# Designing a minibinder against an Actinomycetes thioesterase

The target is a thioesterase from Actinomycetes: MAHYRCDYPMRWSDMDAYGHVNNVQYLRFFEDARIEAFAAHQAGEGDKSLLDTGILVARHEIEYVKPLKWRPEPVHIDLWITTIKGARIDVGYEVYDEHPGEERVRYALAASTLVIYDLVSERPKRISHADVERLEALRGEPVPFRMRRAQ

The starting binder is: MKYKIKMIELNIIPKEGDKYDLEFVFFVEDENGKEKVVTFAFENLSEEEAQEVLDEKDKIEEEMQELLPEYIEKGKSKYKASYIDGKLYIEN

Folding the sequences together gives this model.
């Protein structure tokens, strides 16, 4: 399983009244991680890359697990791909701390639904085979949201 | 009045006592291009209650979208939701 691992500082200005990371900061973590991961894993055919296309974030699903308090040290963000189909990419995220010899501390799990589109026509655009192949390196399991479907 | 509505977030928020809030967050645009965010939230659900809602989240989202025009005019940004015997209720 190959997650793309990022480290990002928390901005003091994005804390809520209780000193915890608010929704806006989480969405910013996810956006920064997407930009970084896609830049590292896109095919460079011709003059166009995946980042030169439009990316519409259709929706987020976020499960908050544990409050994340501001501190100067960065937090870890893992990003991986759960689905690639046509113009659609489903992305998973985990926000956590990890220290040697200790169990990982999870703060949030999230999923985003992305639609790739042509900026000129403003229509959904099928992701190129080359880009799919590159992004497959980040393929991982469905996001392990604690709230599961009943069997 | 006609609205362009889409769900942009689903938030699962743990609360004290193994309880959960579930927030269905909608982006709304009216005919004049005026934009608004409206949340329908289930509050203080048991784990079992939250699982029931999430198992039917797509159905509940559709029902919420059908109800939203009525609540957009009331002016609040957040309304309390209940899901009882497979039926959705939204408080004023």
């Amino acid at each position: 399983m190959a997650h793309y691992r990022c480290d990002y500082p928390m901005r003091w200005s994005d804390m809520d009244a209780y000193g915890h990371v608010n929704n806006v900061q989480y969405l910013r973590f996810f956006e920064d991680a997407r930009i970084e991961a896609f830049a590292a894993h896109q095919a460079g055919e011709g003059d166009k890359s995946l980042l030169d296309t439009g990316i519409l974030v259709a929706r987020h699903e976020i499960e908050y697990v544990k409050p994340l308090k501001w501190r100067p040290e960065p937090v870890h963000i893992d990003l991986w791909i759960t689905t690639i189909k046509g113009a659609r990419i489903d992305v998973g995220y985990e926000v956590y701390d990890e220290h040697p010899g200790e169990e990982r501390v999870r703060y949030a799990l999230a999923a985003s639904t992305l639609v790739i589109y042509d900026l000129v026509s403003e229509r959904p655009k099928r992701i190129s085979h080359a880009d799919v192949e590159r992004l497959e390196a980040l393929r991982g399991e469905p996001v392990p949201f604690r709230m599961r479907r009943a069997q | 009045m006609k609205y362009k509505i889409k769900m942009i977030e689903l938030n699962i928020i743990p609360k004290e006592g193994d309880k959960y809030d579930l927030e269905f967050v909608f982006f709304v645009e009216d005919e004049n291009g005026k934009e608004k965010v409206v949340t329908f939230a289930f509050e203080n659900l048991s784990e079992e209650e939250a699982q029931e809602v999430l198992d039917e989240k797509d159905k509940i989202e559709e029902e919420m979208q059908e109800l939203l025009p009525e609540y957009i005019e009331k002016g609040k940004s957040k309304y309390k939701a209940s899901y009882i015997d497979g039926k959705l209720y939204i408080e004023n």

All structures and binding outcomes here are computed predictions rather than measurements.

## Round 1

What happens with the binder substitutions E9H, in strand 1, and D55L, in helix 1?

Result: Predicted binding is much weaker, so the starting design remains the incumbent. E9 grazes target N23, L27 and H60, while D55 grazes target R149 and A150. With both acids replaced, the binder has no reliable placement, and neither substitution can be singled out.

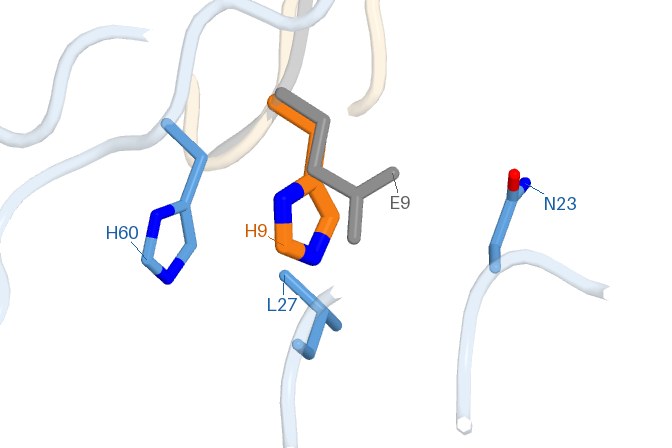
E9H, with the old side chain gray, the new one orange, and target N23, L27 and H60 blue. Dashes in these pictures mark polar contacts in a single prediction; some don't hold up in repeat predictions, and the text doesn't count them.

## Round 2

How do L10I in strand 1 and Q51Y in helix 1 fare?

Result: The pair weakens predicted binding and is dropped. I10 keeps the backbone hydrogen bonds to target H60 and I62 but loses leucine's packing against target E61, perhaps because isoleucine branches nearer the backbone. Y51 still lies against target M147, R148 and R149, and adds a hydrogen bond to the R146 backbone.

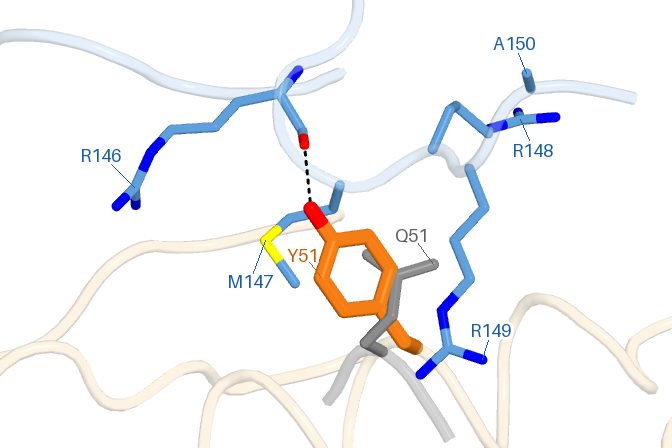
Q51Y beside target residues R146 through A150.

## Round 3

What if helix 1 takes D55N, removing a charge, and E61D, shortening an acid?

Result: Predicted binding is essentially unchanged, and the incumbent stays. N55 makes no lasting target contact, binder D61 loses the salt bridge to target R59, and binder Q51 leaves target R149. That salt bridge appears dispensable here.

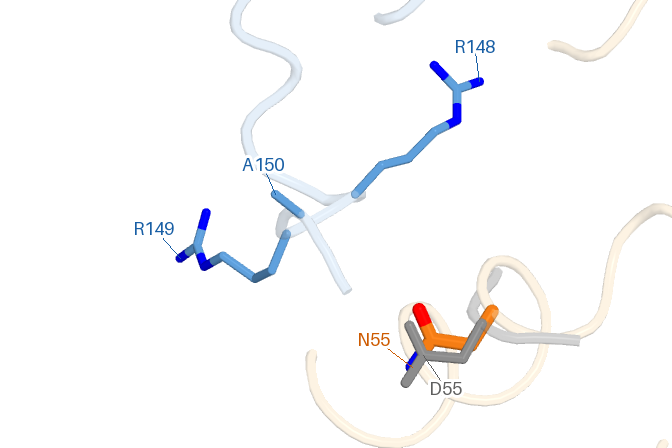
D55N near target R148, R149 and A150.

## Round 4

And if E61D comes with E47A, also in helix 1?

Result: Predicted binding is far weaker, and both are discarded. Alanine removes most of a side chain that rests on target M147, and no dependable complex emerges. Since E61D is tolerated in round 3, suspicion falls on E47A or the combination.

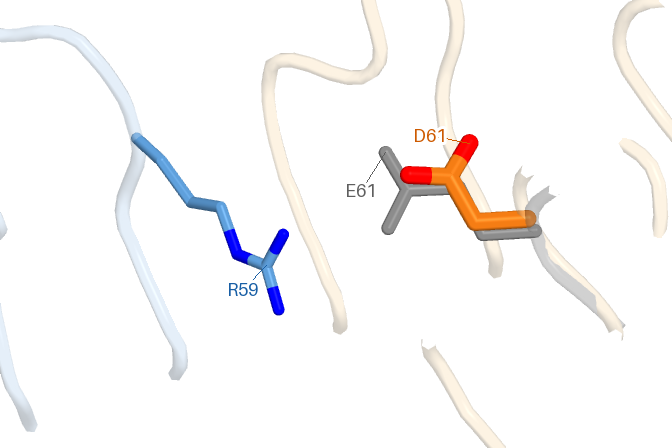
E61D beside target R59.

## Round 5

What do M7F and E9R, an aromatic ring and a charge reversal, do in strand 1?

Result: They make predicted binding much weaker, so the incumbent holds. M7 brushes target A58 and R59, and E9 brushes target N23, L27 and H60. The bulkier replacements might crowd the strand, but the variant's position is too uncertain to tell.

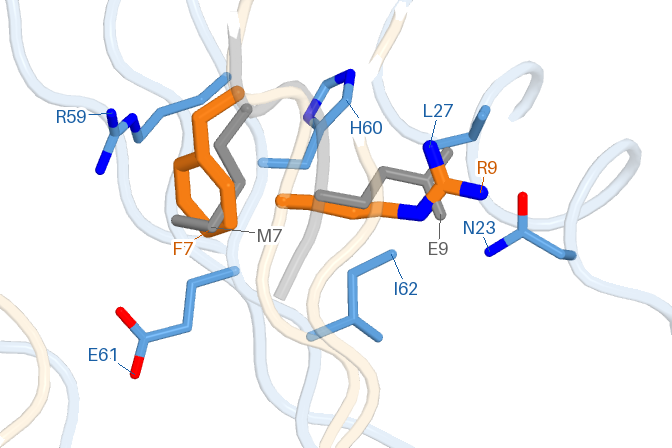
M7F and E9R laid onto the incumbent's pose, near target N23, L27, R59 and H60.

## Round 6

How does the binder respond to L10T in strand 1 with E47W in helix 1?

Result: Much weaker predicted binding rules the pair out. A small polar residue replaces the leucine against target E61, and a large ring replaces the acid against target M147. Without a credible bound structure, their effects cannot be traced.

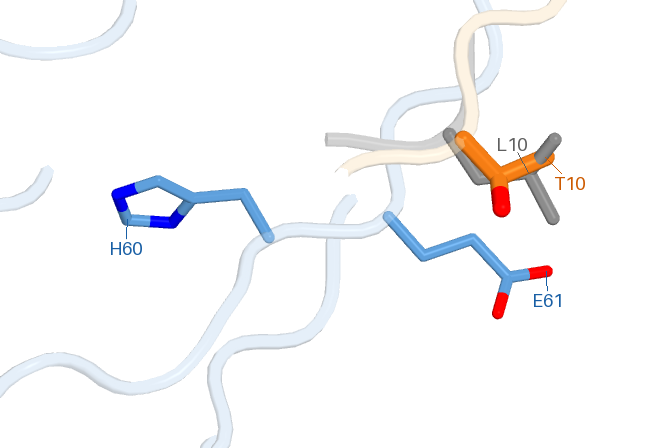
L10T overlaid on the incumbent's pose, beside target H60 and E61.

## Round 7

What about E9D in strand 1 and E47Q in helix 1?

Result: Predicted binding is again far weaker, and neither is kept. D9 retains the charge near target H60 with less reach, while Q47 retains the size near target M147 without the charge. No convincing complex forms, suggesting that length at 9, charge at 47, or both matter.

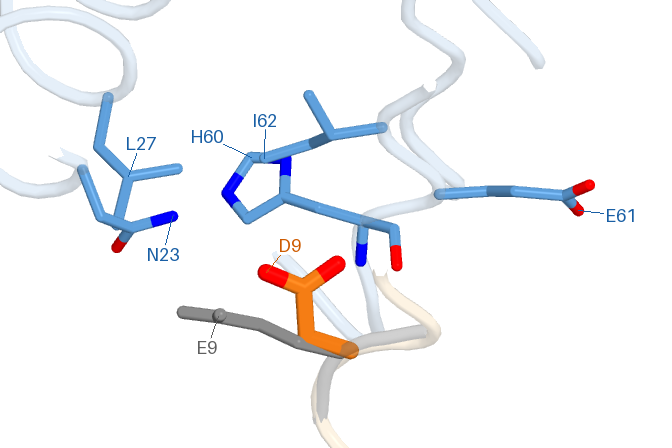
E9D superimposed on the incumbent's pose, near target N23, L27 and H60.

## Round 8

What follows from P14R in strand 1 and F27Y in strand 2?

Result: Predicted binding is stronger, and this variant becomes the incumbent. P14 sits against target Y64 and V65, but proline has no backbone NH to donate. R14 makes a backbone hydrogen bond with Y64, plausibly extending the strand pairing despite the like charge of nearby target R146. Y27 newly grazes target N23 and L27, and binder I8 gains a backbone bond to target A58. Either substitution could contribute.

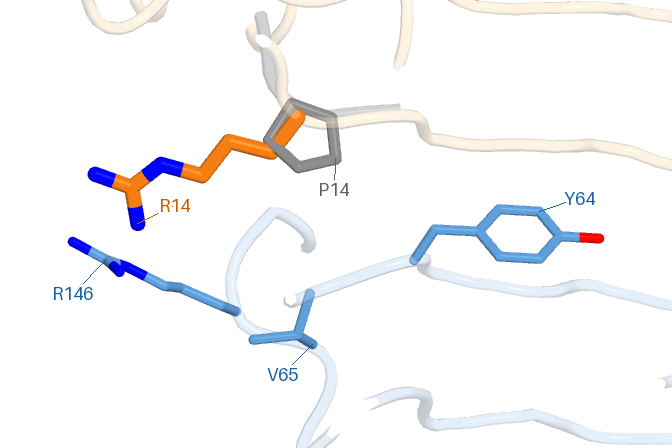
P14R beside target Y64, V65 and R146.

## Round 9

What do two positive charges, L10R in strand 1 and E61K in helix 1, bring?

Result: Predicted binding becomes much weaker, and the incumbent stands. R10 keeps leucine's contacts and adds a salt bridge to target E61. Binder K61, however, turns the salt bridge with target R59 into a meeting of like charges, which may cost more than simply losing the bridge.

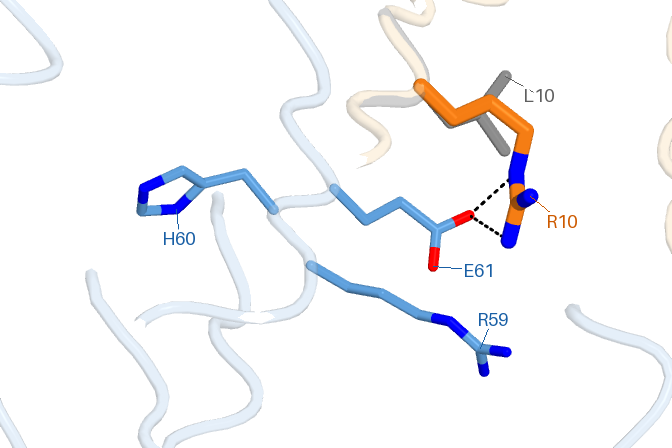
L10R beside target R59, H60 and E61.

## Round 10

Where do R14L in strand 1 and D55N in helix 1 lead?

Result: Predicted binding strengthens, and both carry forward. L14 keeps the backbone bond to target Y64, nestles against V65 and removes the positive charge near R146. N55 gives up the salt bridge that D55 now makes with target R149, and binder K57 settles against that arginine. D55N belongs to a neutral pair in round 3, so R14L is the likelier contributor.

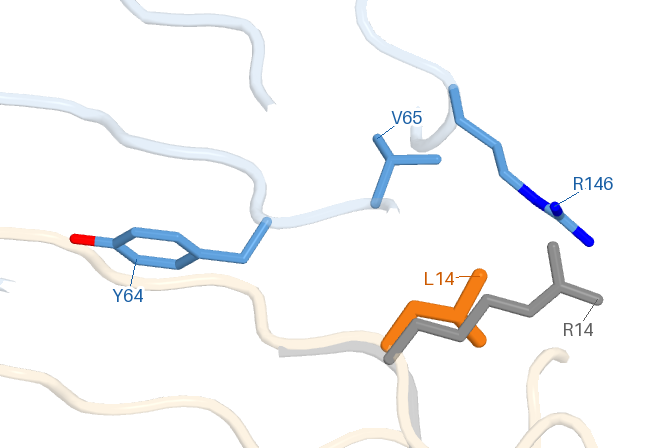
R14L near target Y64, V65 and R146.

## Round 11

What is the effect of E23L in strand 2 with L54Q in helix 1?

Result: Predicted binding is weaker, so neither stays. Binder L23 loses a glancing contact with target N23. Q54 still meets target M147 and adds a hydrogen bond to target E61, but a polar amide may suit methionine less well than leucine does.

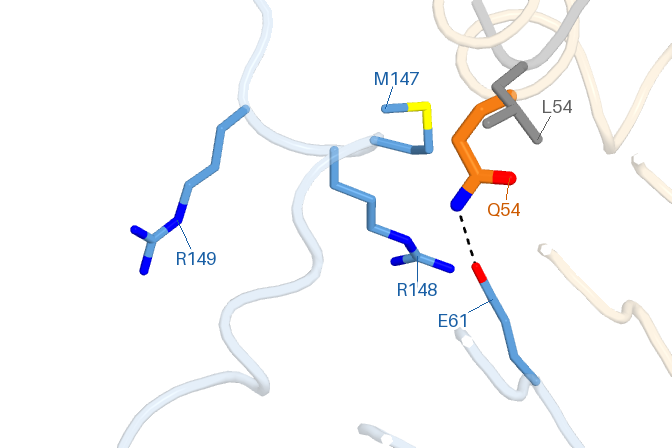
L54Q among target E61, M147, R148 and R149.

## Round 12

What if L14R returns arginine to strand 1 while N55Y adds a ring to helix 1?

Result: The variant has weaker predicted binding and is set aside. R14 holds the backbone bond to target Y64 but loses the V65 packing, and Y55 only skims target R149. Binder Q51 also loses its hydrogen bond to the target R148 backbone. As in round 10, an uncharged residue seems preferable at 14.

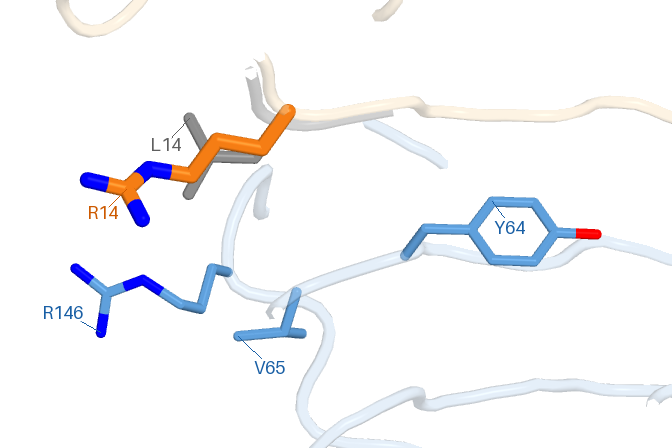
L14R with target Y64, V65 and R146.

## Round 13

How do I12E in strand 1 and E47Y in helix 1 play out?

Result: Predicted binding is far weaker, leaving the incumbent in place. I12 rests against target E63 and R149. E12 keeps the backbone bonds and gains a salt bridge to target R148, but sits near the target acids E61 and E63. Y47 keeps contact with target M147 but forfeits the incumbent's salt bridge to R146. Both electrostatic changes could hurt.

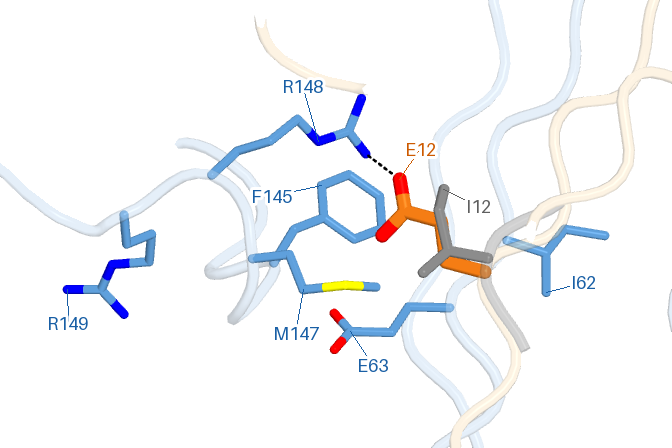
I12E among target I62, E63, M147 and R148.

## Round 14

What comes of enlarging a strand 1 residue, I8W, and trimming a helix 1 residue, Q51A?

Result: Predicted binding weakens sharply, and both are rejected. W8 keeps the backbone bond to target H60 and leans on target R59, which loses its salt bridge to binder E61. A51 scarcely reaches target M147 and loses glutamine's packing and hydrogen bond at R148, probably loosening the helix's hold on that loop.

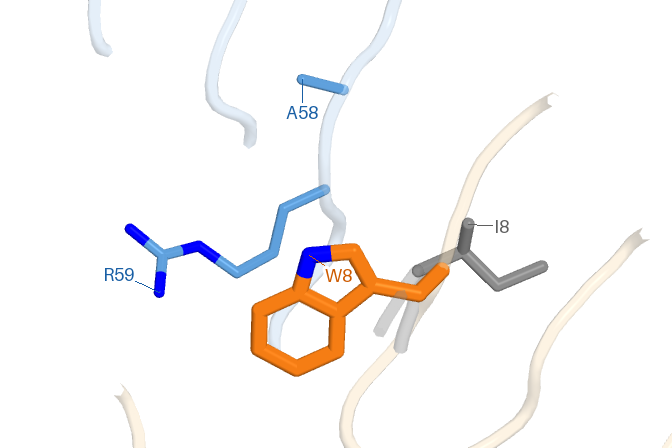
I8W beside target A58 and R59.

## Round 15

What about the neighboring strand 1 substitutions I13L and L14Y?

Result: Predicted binding stays about level, and the incumbent is retained. L13 lies against target Y64 as isoleucine does. Y14 keeps the backbone bond to Y64 without the V65 packing, while binder M7 gains contact with target V57, A58 and H60. Packing against V65 therefore looks optional.

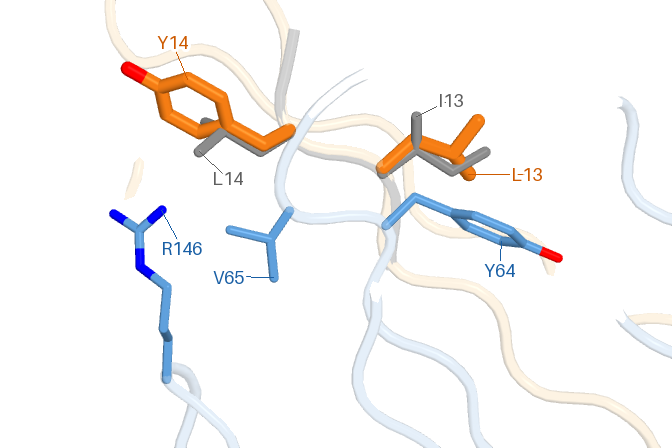
I13L and L14Y near target Y64, V65 and R146.

## Round 16

How do E9Q in strand 1 and F24Y in strand 2 affect the design?

Result: Stronger predicted binding makes this the new incumbent. Where E9 only grazes target L27 and H60, Q9 hydrogen bonds to target N23 and rests against H60. Glutamine keeps glutamate's length, and its amide can both donate and accept hydrogen bonds. Binder M7 also gains packing along target A58 to H60. Neither F24 nor Y24 steadily contacts the target, which points toward E9Q without isolating it.

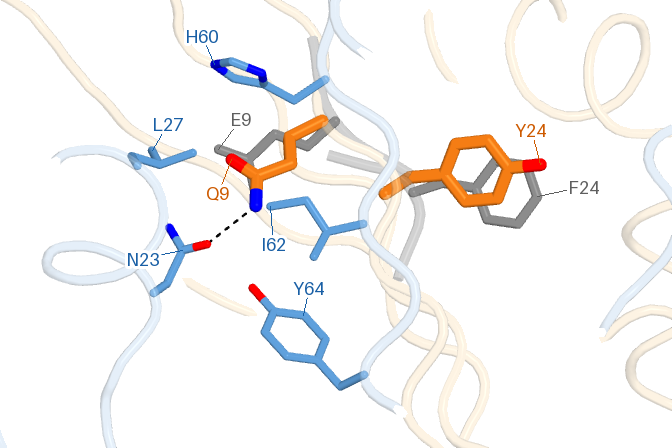
E9Q and F24Y with target N23, L27 and H60.

## Round 17

What happens with N11Y in strand 1 and D58Q in helix 1?

Result: Predicted binding is much weaker, so the incumbent continues. Y11 adds target I62 to asparagine's contact with Y64, while Q58 loses a light touch on target Q151. Binder Q9 loses its bond to target N23, and binder M7 leaves target R59 and H60. The ring may unsettle the rest of the strand.

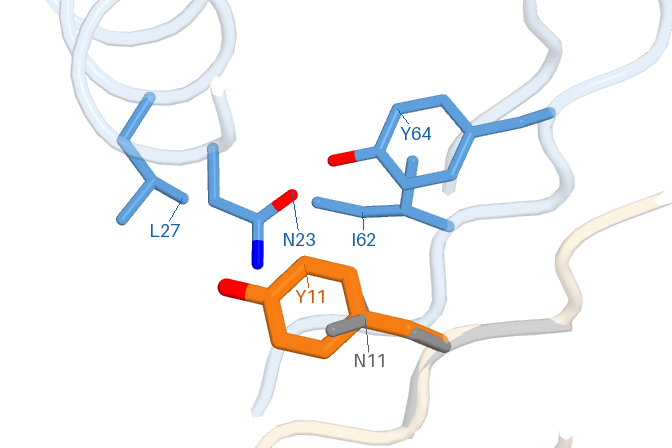
N11Y near target N23, L27, I62 and Y64.

## Round 18

What do Q9E and L10Y, side by side in strand 1, produce?

Result: They give weaker predicted binding and are not adopted. E9 still hydrogen bonds to target N23 and meets H60, so its contacts do not explain the decline. Y10 keeps its backbone bonds but loses the packing against target E61, and binder Q51 stops packing against target R148. Leucine's shape may fit position 10 better.

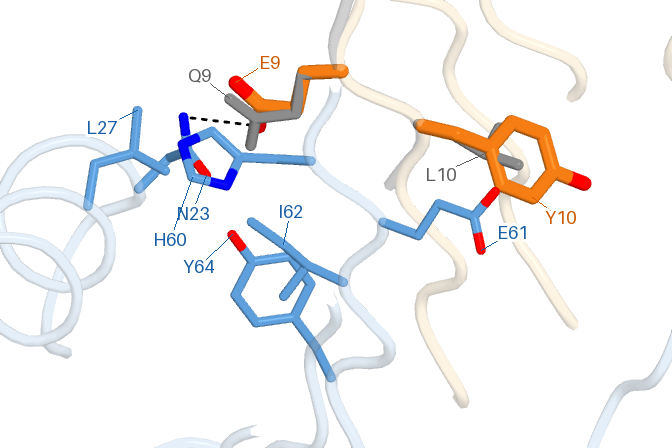
Q9E and L10Y beside target N23, H60, E61 and I62.

## What this target wants

The best design is the incumbent from round 16: MKYKIKMIQLNIILKEGDKYDLEYVFYVEDENGKEKVVTFAFENLSEEEAQEVLNEKDKIEEEMQELLPEYIEKGKSKYKASYIDGKLYIEN

It carries E9Q, P14L, F24Y, F27Y and D55N. Its predicted binding is far stronger than the starting design's, and its interface is modelled with confidence.

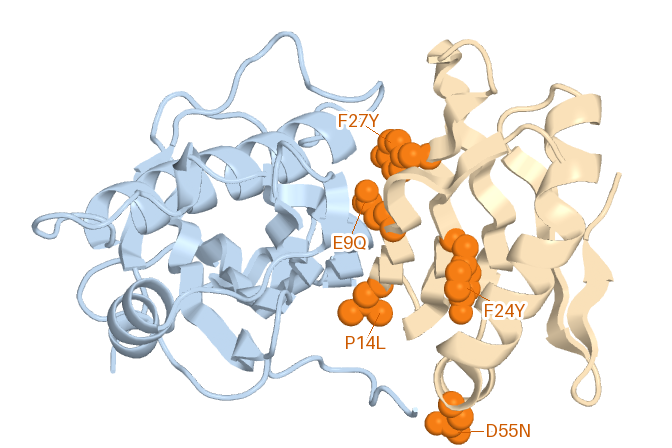
The final complex, with the target pale blue, the binder pale orange and the substituted side chains as orange spheres.

The predictions favor a binder strand whose positions 8, 10, 12 and 14 make backbone hydrogen bonds along target A58 to Y64. They prefer aliphatic side chains at 8, 10 and 12, and an uncharged residue with a backbone NH at 14. Between these, glutamine at 9 reaches target N23, while asparagine at 11 and isoleucine or leucine at 13 meet target Y64. Binder M7 covers target V57 to H60.

At the target loop from R146 to R149, they favor binder Y20, E47, Q51 and L54 gathered around M147, with Q51 bonding to the R148 backbone and binder K57 against R149.

Substitutions come in pairs throughout, so individual preferences remain inferences. With that caution, the predictions argue against replacing binder L10 or E47, bulky rings at 8 or 11, an acid at 12, and a positive charge facing target R59.